The binder covers a patch of the target formed largely by loops, where exposed aromatic and other nonpolar side chains lie among acidic and polar ones. The target is a winged helix-turn-helix domain-containing protein from Halobacteriales, and the binder is a 65-residue helical miniprotein.

Target: MSERQPAEWMCNLDERIMELLKREGWATARHIERTMRMNASKGRSYERLRMLTYAGLVAPIFEDSTMYELTREGQMYLAGELDAQHQPRPNPQAV

Starting binder: MTRLERARRELERAIEDLFAAGGGPLTPEKARRVVRRARDNPEEAEQFVREARRYLRKVRRRRAQ

Predicted complex (target, then binder):
């Protein structure tokens, strides 16, 4: 949909990850690597999950969990109801 | 009992333990999604159980302090 409002730091893989989380409820970086049709190594997927977490769009299911879920803000983003530029901006220090 | 049957049983137990501990991050809807995806994948079920039990140990430790 053309209604999403992405931030400048976001990439295509971020969108695919959040869509996967909406469909399946949760995922690890390994699960993303195994199921994505695009090049999404475990390392790259983990990096994106961390950036999305810093921005408040996804979160670990438990403290220190490797399993991530979509937050309410992430659900709003996918629905075009949230401007991601207003979320906390991840940067090199956050990664 | 098969690995898959054992993993499913342990998964259900871990979910019950999470709810008994006050729910934490898990809602009934999220629990159903976890069970649905892990029901046929013992590795994913076992991974969830390990992380849930690690979380529960942290919660108990904080309450004892």
């Amino acid at each position: 949909m053309s209604e999403r409002q992405p931030a400048e730091w976001m990439c295509n893989l971020d969108e695919r990850i959040m869509e996967l989380l909406k469909r399946e409820g949760w995922a690890t970086a390994r699960h993303i690597e195994r199921t994505m049709r695009m090049n999404a190594s475990k390392g790259r997927s983990y990096e994106r999950l961390r950036m999305l977490t810093y921005a408040g769009l996804v979160a670990p299911i438990f403290e220190d969990s490797t399993m991530y879920e979509l937050t309410r803000e992430g659900q709003m983003y996918l629905a075009g109801e949230l401007d991601a530029q207003h979320q906390p901006r991840p940067n090199p220090q956050a990664v | 009992m098969t690995r898959l049957e054992r993993a499913r049983r342990e998964l259900e137990r871990a979910i019950e333990d999470l709810f008994a501990a006050g729910g934490g991050p898990l809602t009934p809807e999220k629990a159903r999604r976890v069970v649905r995806r892990a029901r046929d994948n013992p590795e994913e079920a076992e991974q969830f159980v390990r992380e849930a039990r690690r979380y529960l140990r942290k919660v108990r430790r904080r309450r004892a302090q």

All structures and binding changes here come from computation, not measurement. Each mutant carries one replacement in the running best, which is initially the starting binder.

Which better describes the Ala52 to Met mutant: a stronger binder than the running best, or a weaker one?

Prediction: A weaker one. Ala52, in the binder's third helix, rests against target Phe62. With methionine the complex cannot be modelled reliably, perhaps because the longer side chain has too little room.

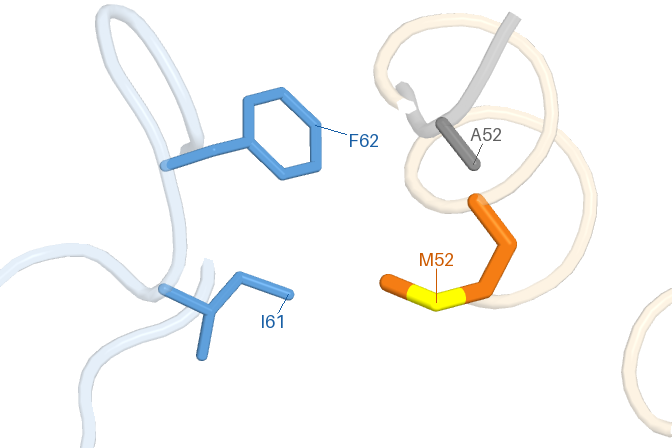
Ala52 to Met near target Ile61 and Phe62, with the old side chain gray, the new one orange and target residues blue. Only one of the repeated predictions is pictured each time, with dashes for its possible hydrogen bonds; the text goes by what most predictions agree on, which may be fewer bonds.

If Lys58 were changed to Arg, would you expect stronger or weaker binding?

Prediction: Weaker. Lys58, further along the third helix, forms a salt bridge with target Asp64. Arginine keeps the charge, yet the mutant's placement is uncertain, so its bulkier, flatter tip may fit less well.

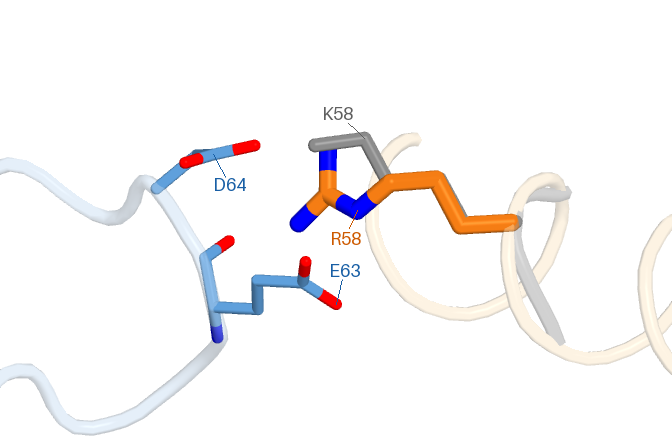
Lys58 to Arg, overlaid on the earlier pose, near target Glu63 and Asp64.

Does replacing Glu51 with Arg leave predicted binding unchanged?

Prediction: No, it goes down. From the third helix, Glu51 touches target Phe62, Ser65 and Met67 and hydrogen-bonds to Ser65 and Thr66, including the latter's backbone. No dependable complex emerges with arginine, which probably cannot take over the carboxylate's role as a hydrogen-bond acceptor.

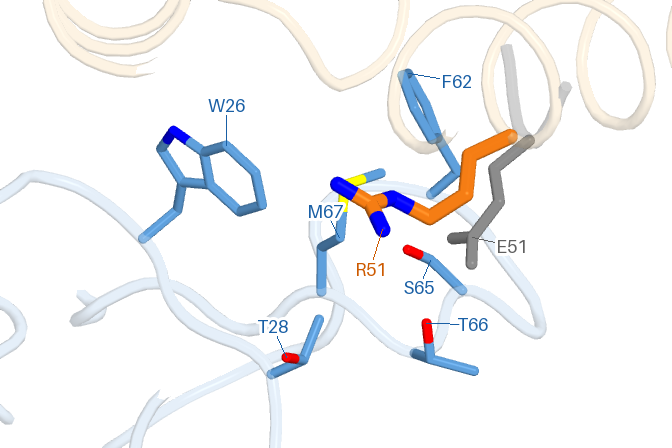
Glu51 to Arg, overlaid on the earlier pose, near target Phe62, Ser65, Thr66 and Met67.

Is the Arg37 to Glu mutant predicted to bind more strongly?

Prediction: No, it appears to bind more weakly. Arg37, in the second helix, lies against target Glu24, Trp26 and His31, forming a salt bridge with Glu24 and a hydrogen bond to the Trp26 backbone. The mutant finds no clear position, plausibly because glutamate cannot donate that bond and would repel Glu24.

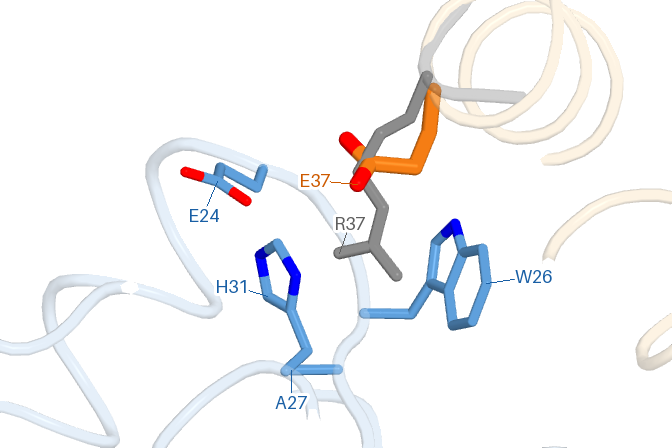
Arg37 to Glu, overlaid on the earlier pose, near target Glu24, Trp26 and His31.

Is the Arg62 to Gln mutant expected to bind more tightly than the running best?

Prediction: No, less tightly. Near the end of the third helix, Arg62 makes a salt bridge with target Glu63. Neutral glutamine cannot supply that attraction, which may be why the modelled arrangement becomes uncertain.

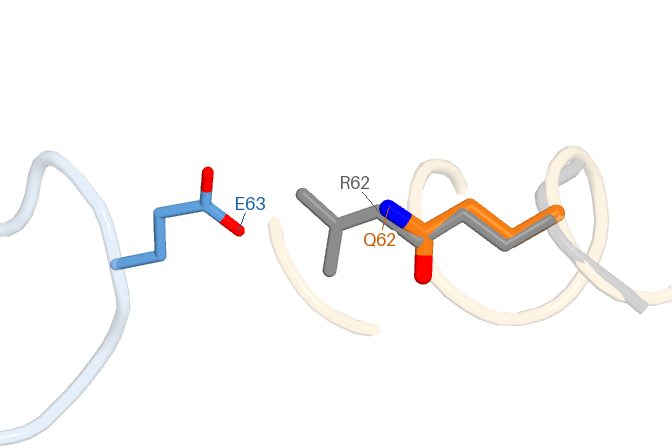
Arg62 to Gln, overlaid on the earlier pose, near target Glu63.

Would changing Lys58 to Glu give a stronger predicted binder or a weaker one?

Prediction: A weaker one. An acid replaces the salt-bridge partner of target Asp64, and no reliable complex results. Repulsion is likely, but since arginine also fares worse, lysine's shape seems to matter along with its charge.

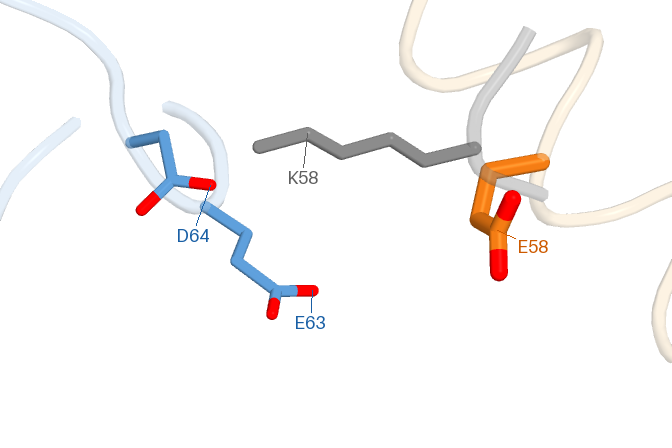
Lys58 to Glu near target Glu63 and Asp64.

If Glu51 became Val, would you expect a stronger or weaker binder?

Prediction: Weaker. Valine's short, nonpolar side chain cannot hydrogen-bond to target Ser65 or Thr66. The binder's placement is again in doubt, suggesting that nonpolar contact alone is not enough here.

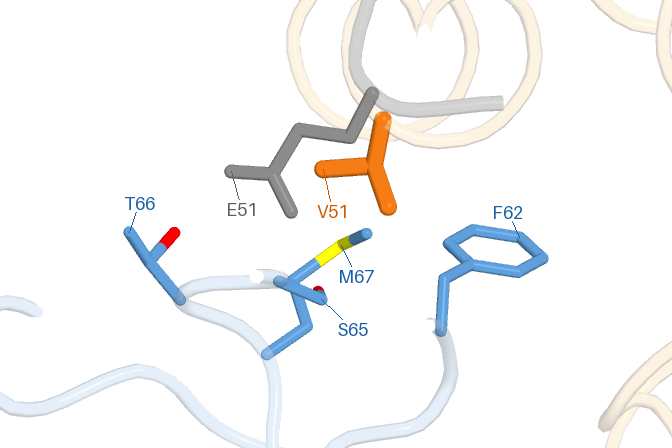
Glu51 to Val, overlaid on the earlier pose, near target Phe62, Ser65, Thr66 and Met67.

Does predicted binding stay the same when Arg62 becomes Asn?

Prediction: No, it falls. Asparagine is uncharged like glutamine, shorter still, and likewise gives no trustworthy complex. Both results suggest that the salt bridge to target Glu63 matters.

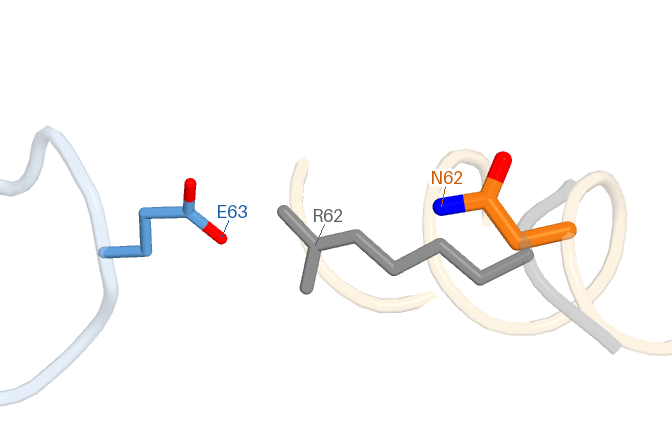
Arg62 to Asn, overlaid on the earlier pose, near target Glu63.

Is the Ala52 to Pro mutant predicted to bind more strongly?

Prediction: No, it looks weaker, and its position on the target is unresolved. Proline adds bulk where alanine meets target Phe62. It also lacks a backbone amide hydrogen and may distort the third helix.

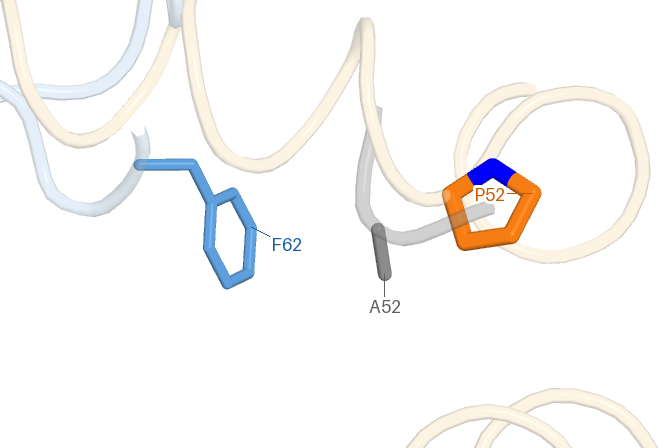
Ala52 to Pro, overlaid on the earlier pose, near target Phe62.

Should the Glu51 to Tyr mutant hold the target more tightly than the running best does?

Prediction: No, less tightly, with no convincing bound arrangement. Tyrosine can hydrogen-bond, but its bulky ring and hydroxyl presumably cannot reproduce glutamate's fit with target Ser65 and Thr66, any more than arginine or valine can.

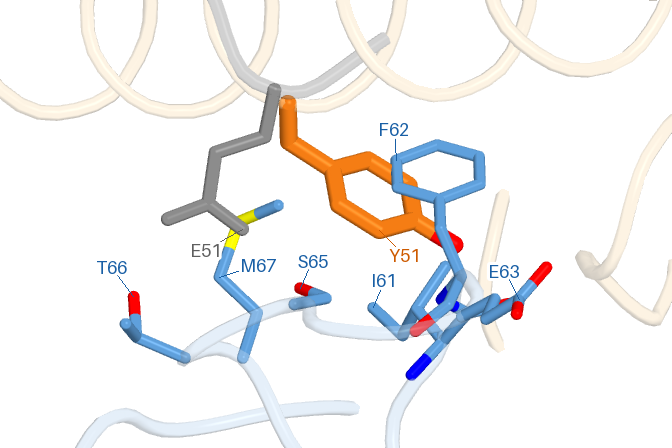
Glu51 to Tyr, overlaid on the earlier pose, near target Phe62, Ser65, Thr66 and Met67.

Which better describes the Arg33 to Tyr mutant in the model: a stronger binder or a weaker one?

Prediction: Neither; it binds about equally. Arg33, in the second helix, touches target Gly25. Tyrosine keeps that contact and reaches target Glu24, while binder Arg37 gains a hydrogen bond to target His31. These additions bring no clear benefit, and the starting binder remains the running best.

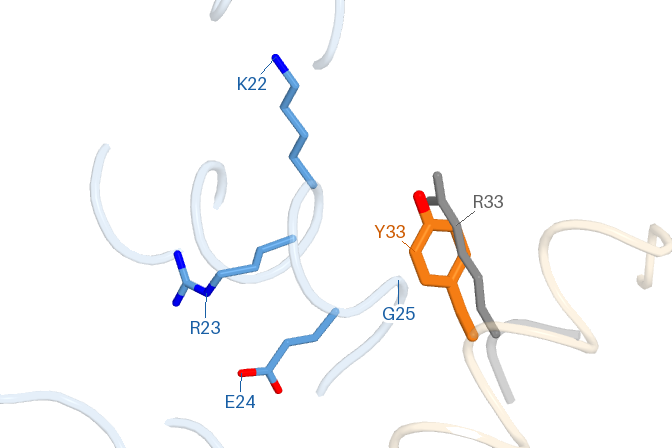
Arg33 to Tyr near target Glu24 and Gly25.

If Phe48 were replaced with Trp, would you expect stronger or weaker binding?

Prediction: Stronger. Phe48, in the third helix, sits against target Phe62 and Met67. Tryptophan's larger ring system keeps both contacts and extends to target Trp26. That wider coverage apparently outweighs the loss of binder Glu43's salt bridge to target Arg30 and binder Gln47's hydrogen bond to target Thr66. This mutant becomes the running best.

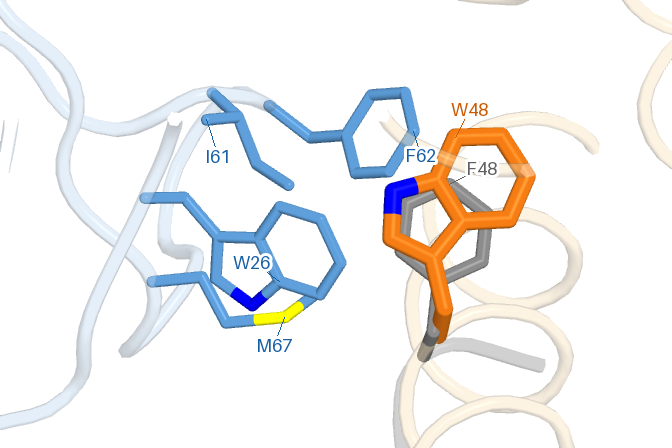
Phe48 to Trp near target Trp26, Phe62 and Met67.

With Trp48 in place, does changing Arg33 to Tyr leave predicted binding unchanged?

Prediction: No, it goes down. Arg33 has no consistent target contact in this design, whereas tyrosine touches target Glu24 and Gly25, and binder Arg37 also settles against Glu24. The contacts do not explain the decline, but the same replacement can evidently fare differently in another background.

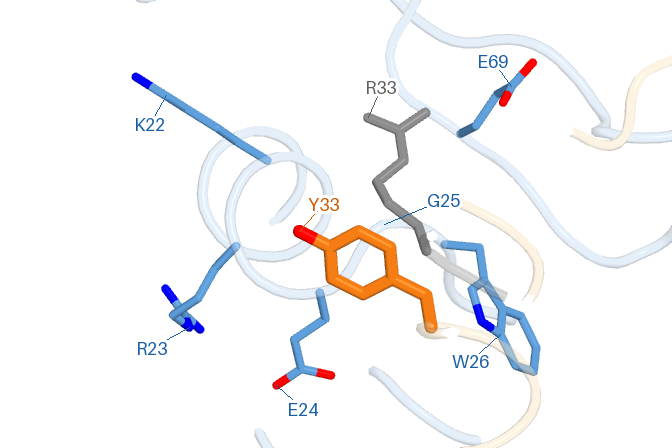
Arg33 to Tyr near target Glu24, Gly25 and Trp26.

Is the Pro25 to Glu mutant predicted to bind more strongly?

Prediction: No, it appears to bind more weakly. Pro25, in a binder loop, nestles against target Ile61 and Phe62. Glutamate only grazes Ile61, and a flexible, charged side chain probably suits this nonpolar spot less well than proline's compact ring.

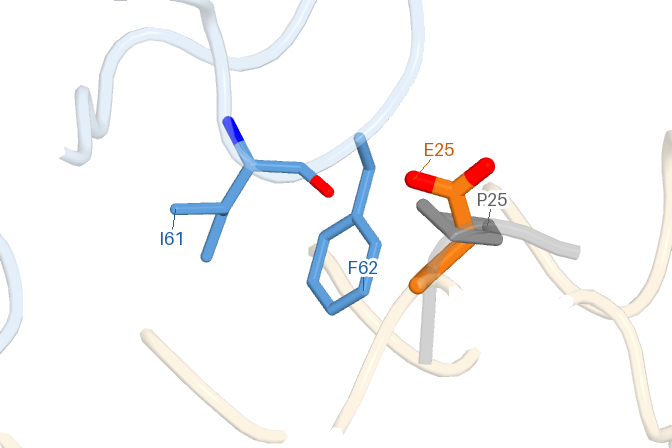
Pro25 to Glu near target Ile61 and Phe62.

Is the Arg37 to Tyr mutant expected to bind more tightly than the running best?

Prediction: No, less tightly. Arg37 now touches target Trp26 and hydrogen-bonds to the backbone at Glu24 and Trp26. Tyrosine lies against both residues but makes neither bond. Binder Glu43, Glu44 and Gln47 gain contacts with target Arg34, His31 and Met67, respectively, while binder Glu51 leaves target Phe62. Together with the glutamate result, this suggests that arginine's hydrogen-bond donors are hard to replace.

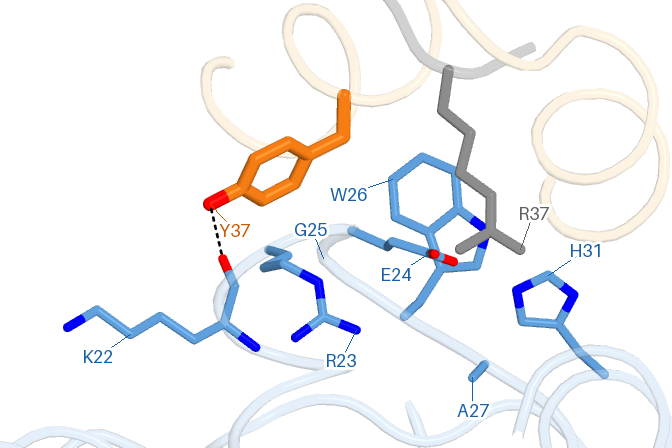
Arg37 to Tyr near target Glu24, Gly25, Trp26 and His31.

Is the Ala52 to Leu mutant better described as a stronger or a weaker predicted binder?

Prediction: A far weaker one, which cannot be placed on the target with any certainty. Alanine still rests against target Phe62 in the running best. Leucine, methionine and proline are all larger and all fare worse, pointing to a tight space.

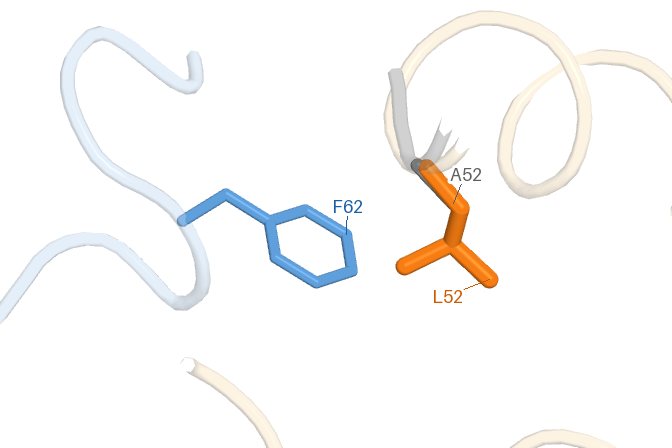
Ala52 to Leu, overlaid on the earlier pose, near target Phe62.

If Glu44 were changed to Lys, would you expect a stronger or weaker binder?

Prediction: Much stronger. Glu44, in the third helix, only brushes target Trp26. Lysine lies along target Glu24 and Trp26 and hydrogen-bonds to the backbone of both. A positive donor probably suits these backbone oxygens and the acidic surroundings better than a carboxylate does.

Other contacts shift as well. Binder Gln47 gains a hydrogen bond to target Trp26 and contact with Met67, and binder Glu51 lies against target Ile61 instead of Ser65. Binder Arg37 loses its bond to the target's Trp26 backbone, and binder Trp48 leaves target Met67. This mutant becomes the running best.

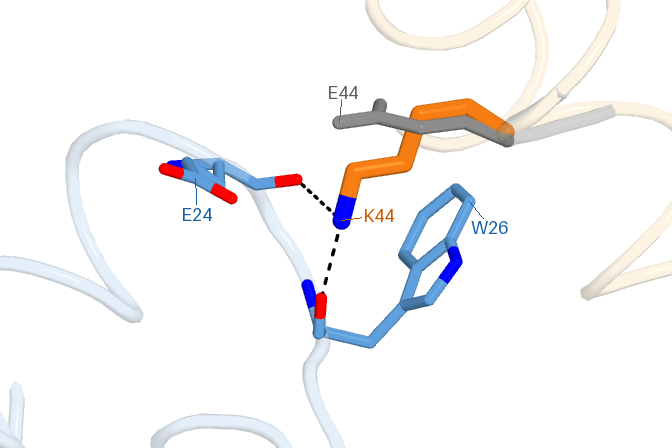
Glu44 to Lys near target Glu24 and Trp26, with the old binder overlaid on the new pose.

The best design overall combines Phe48 to Trp with Glu44 to Lys. It is predicted to bind far better than the starting binder, and its interface is modelled with confidence.

Final binder: MTRLERARRELERAIEDLFAAGGGPLTPEKARRVVRRARDNPEKAEQWVREARRYLRKVRRRRAQ

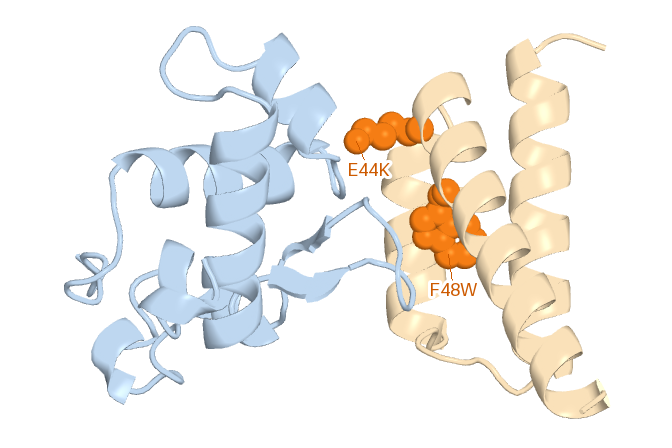
The final complex, with the target pale blue, the binder pale orange and the changed side chains as orange spheres.

The predictions favor a binder that covers both target Trp26 and Phe62. Binder Trp48 spans the two, while Leu18, Pro25, Tyr55 and the small Ala52 surround Phe62. They also favor long, positive hydrogen-bond donors, binder Arg37 and Lys44, facing the target backbone between Lys22 and Trp26. Binder Glu51 supplies an acceptor for target Ser65, and binder Lys58 and Arg62 pair with target Asp64 and Glu63. Binder Lys30 pairs with target Glu69, though that position is untested.

In the binder, the predictions argue against anything larger than alanine at position 52, acids at 25, 37, 44 or 58, and giving up Glu51 or the charge at 62. Even arginine is disfavored at 58, and tyrosine at 33 or 37 adds contacts without improving predicted binding.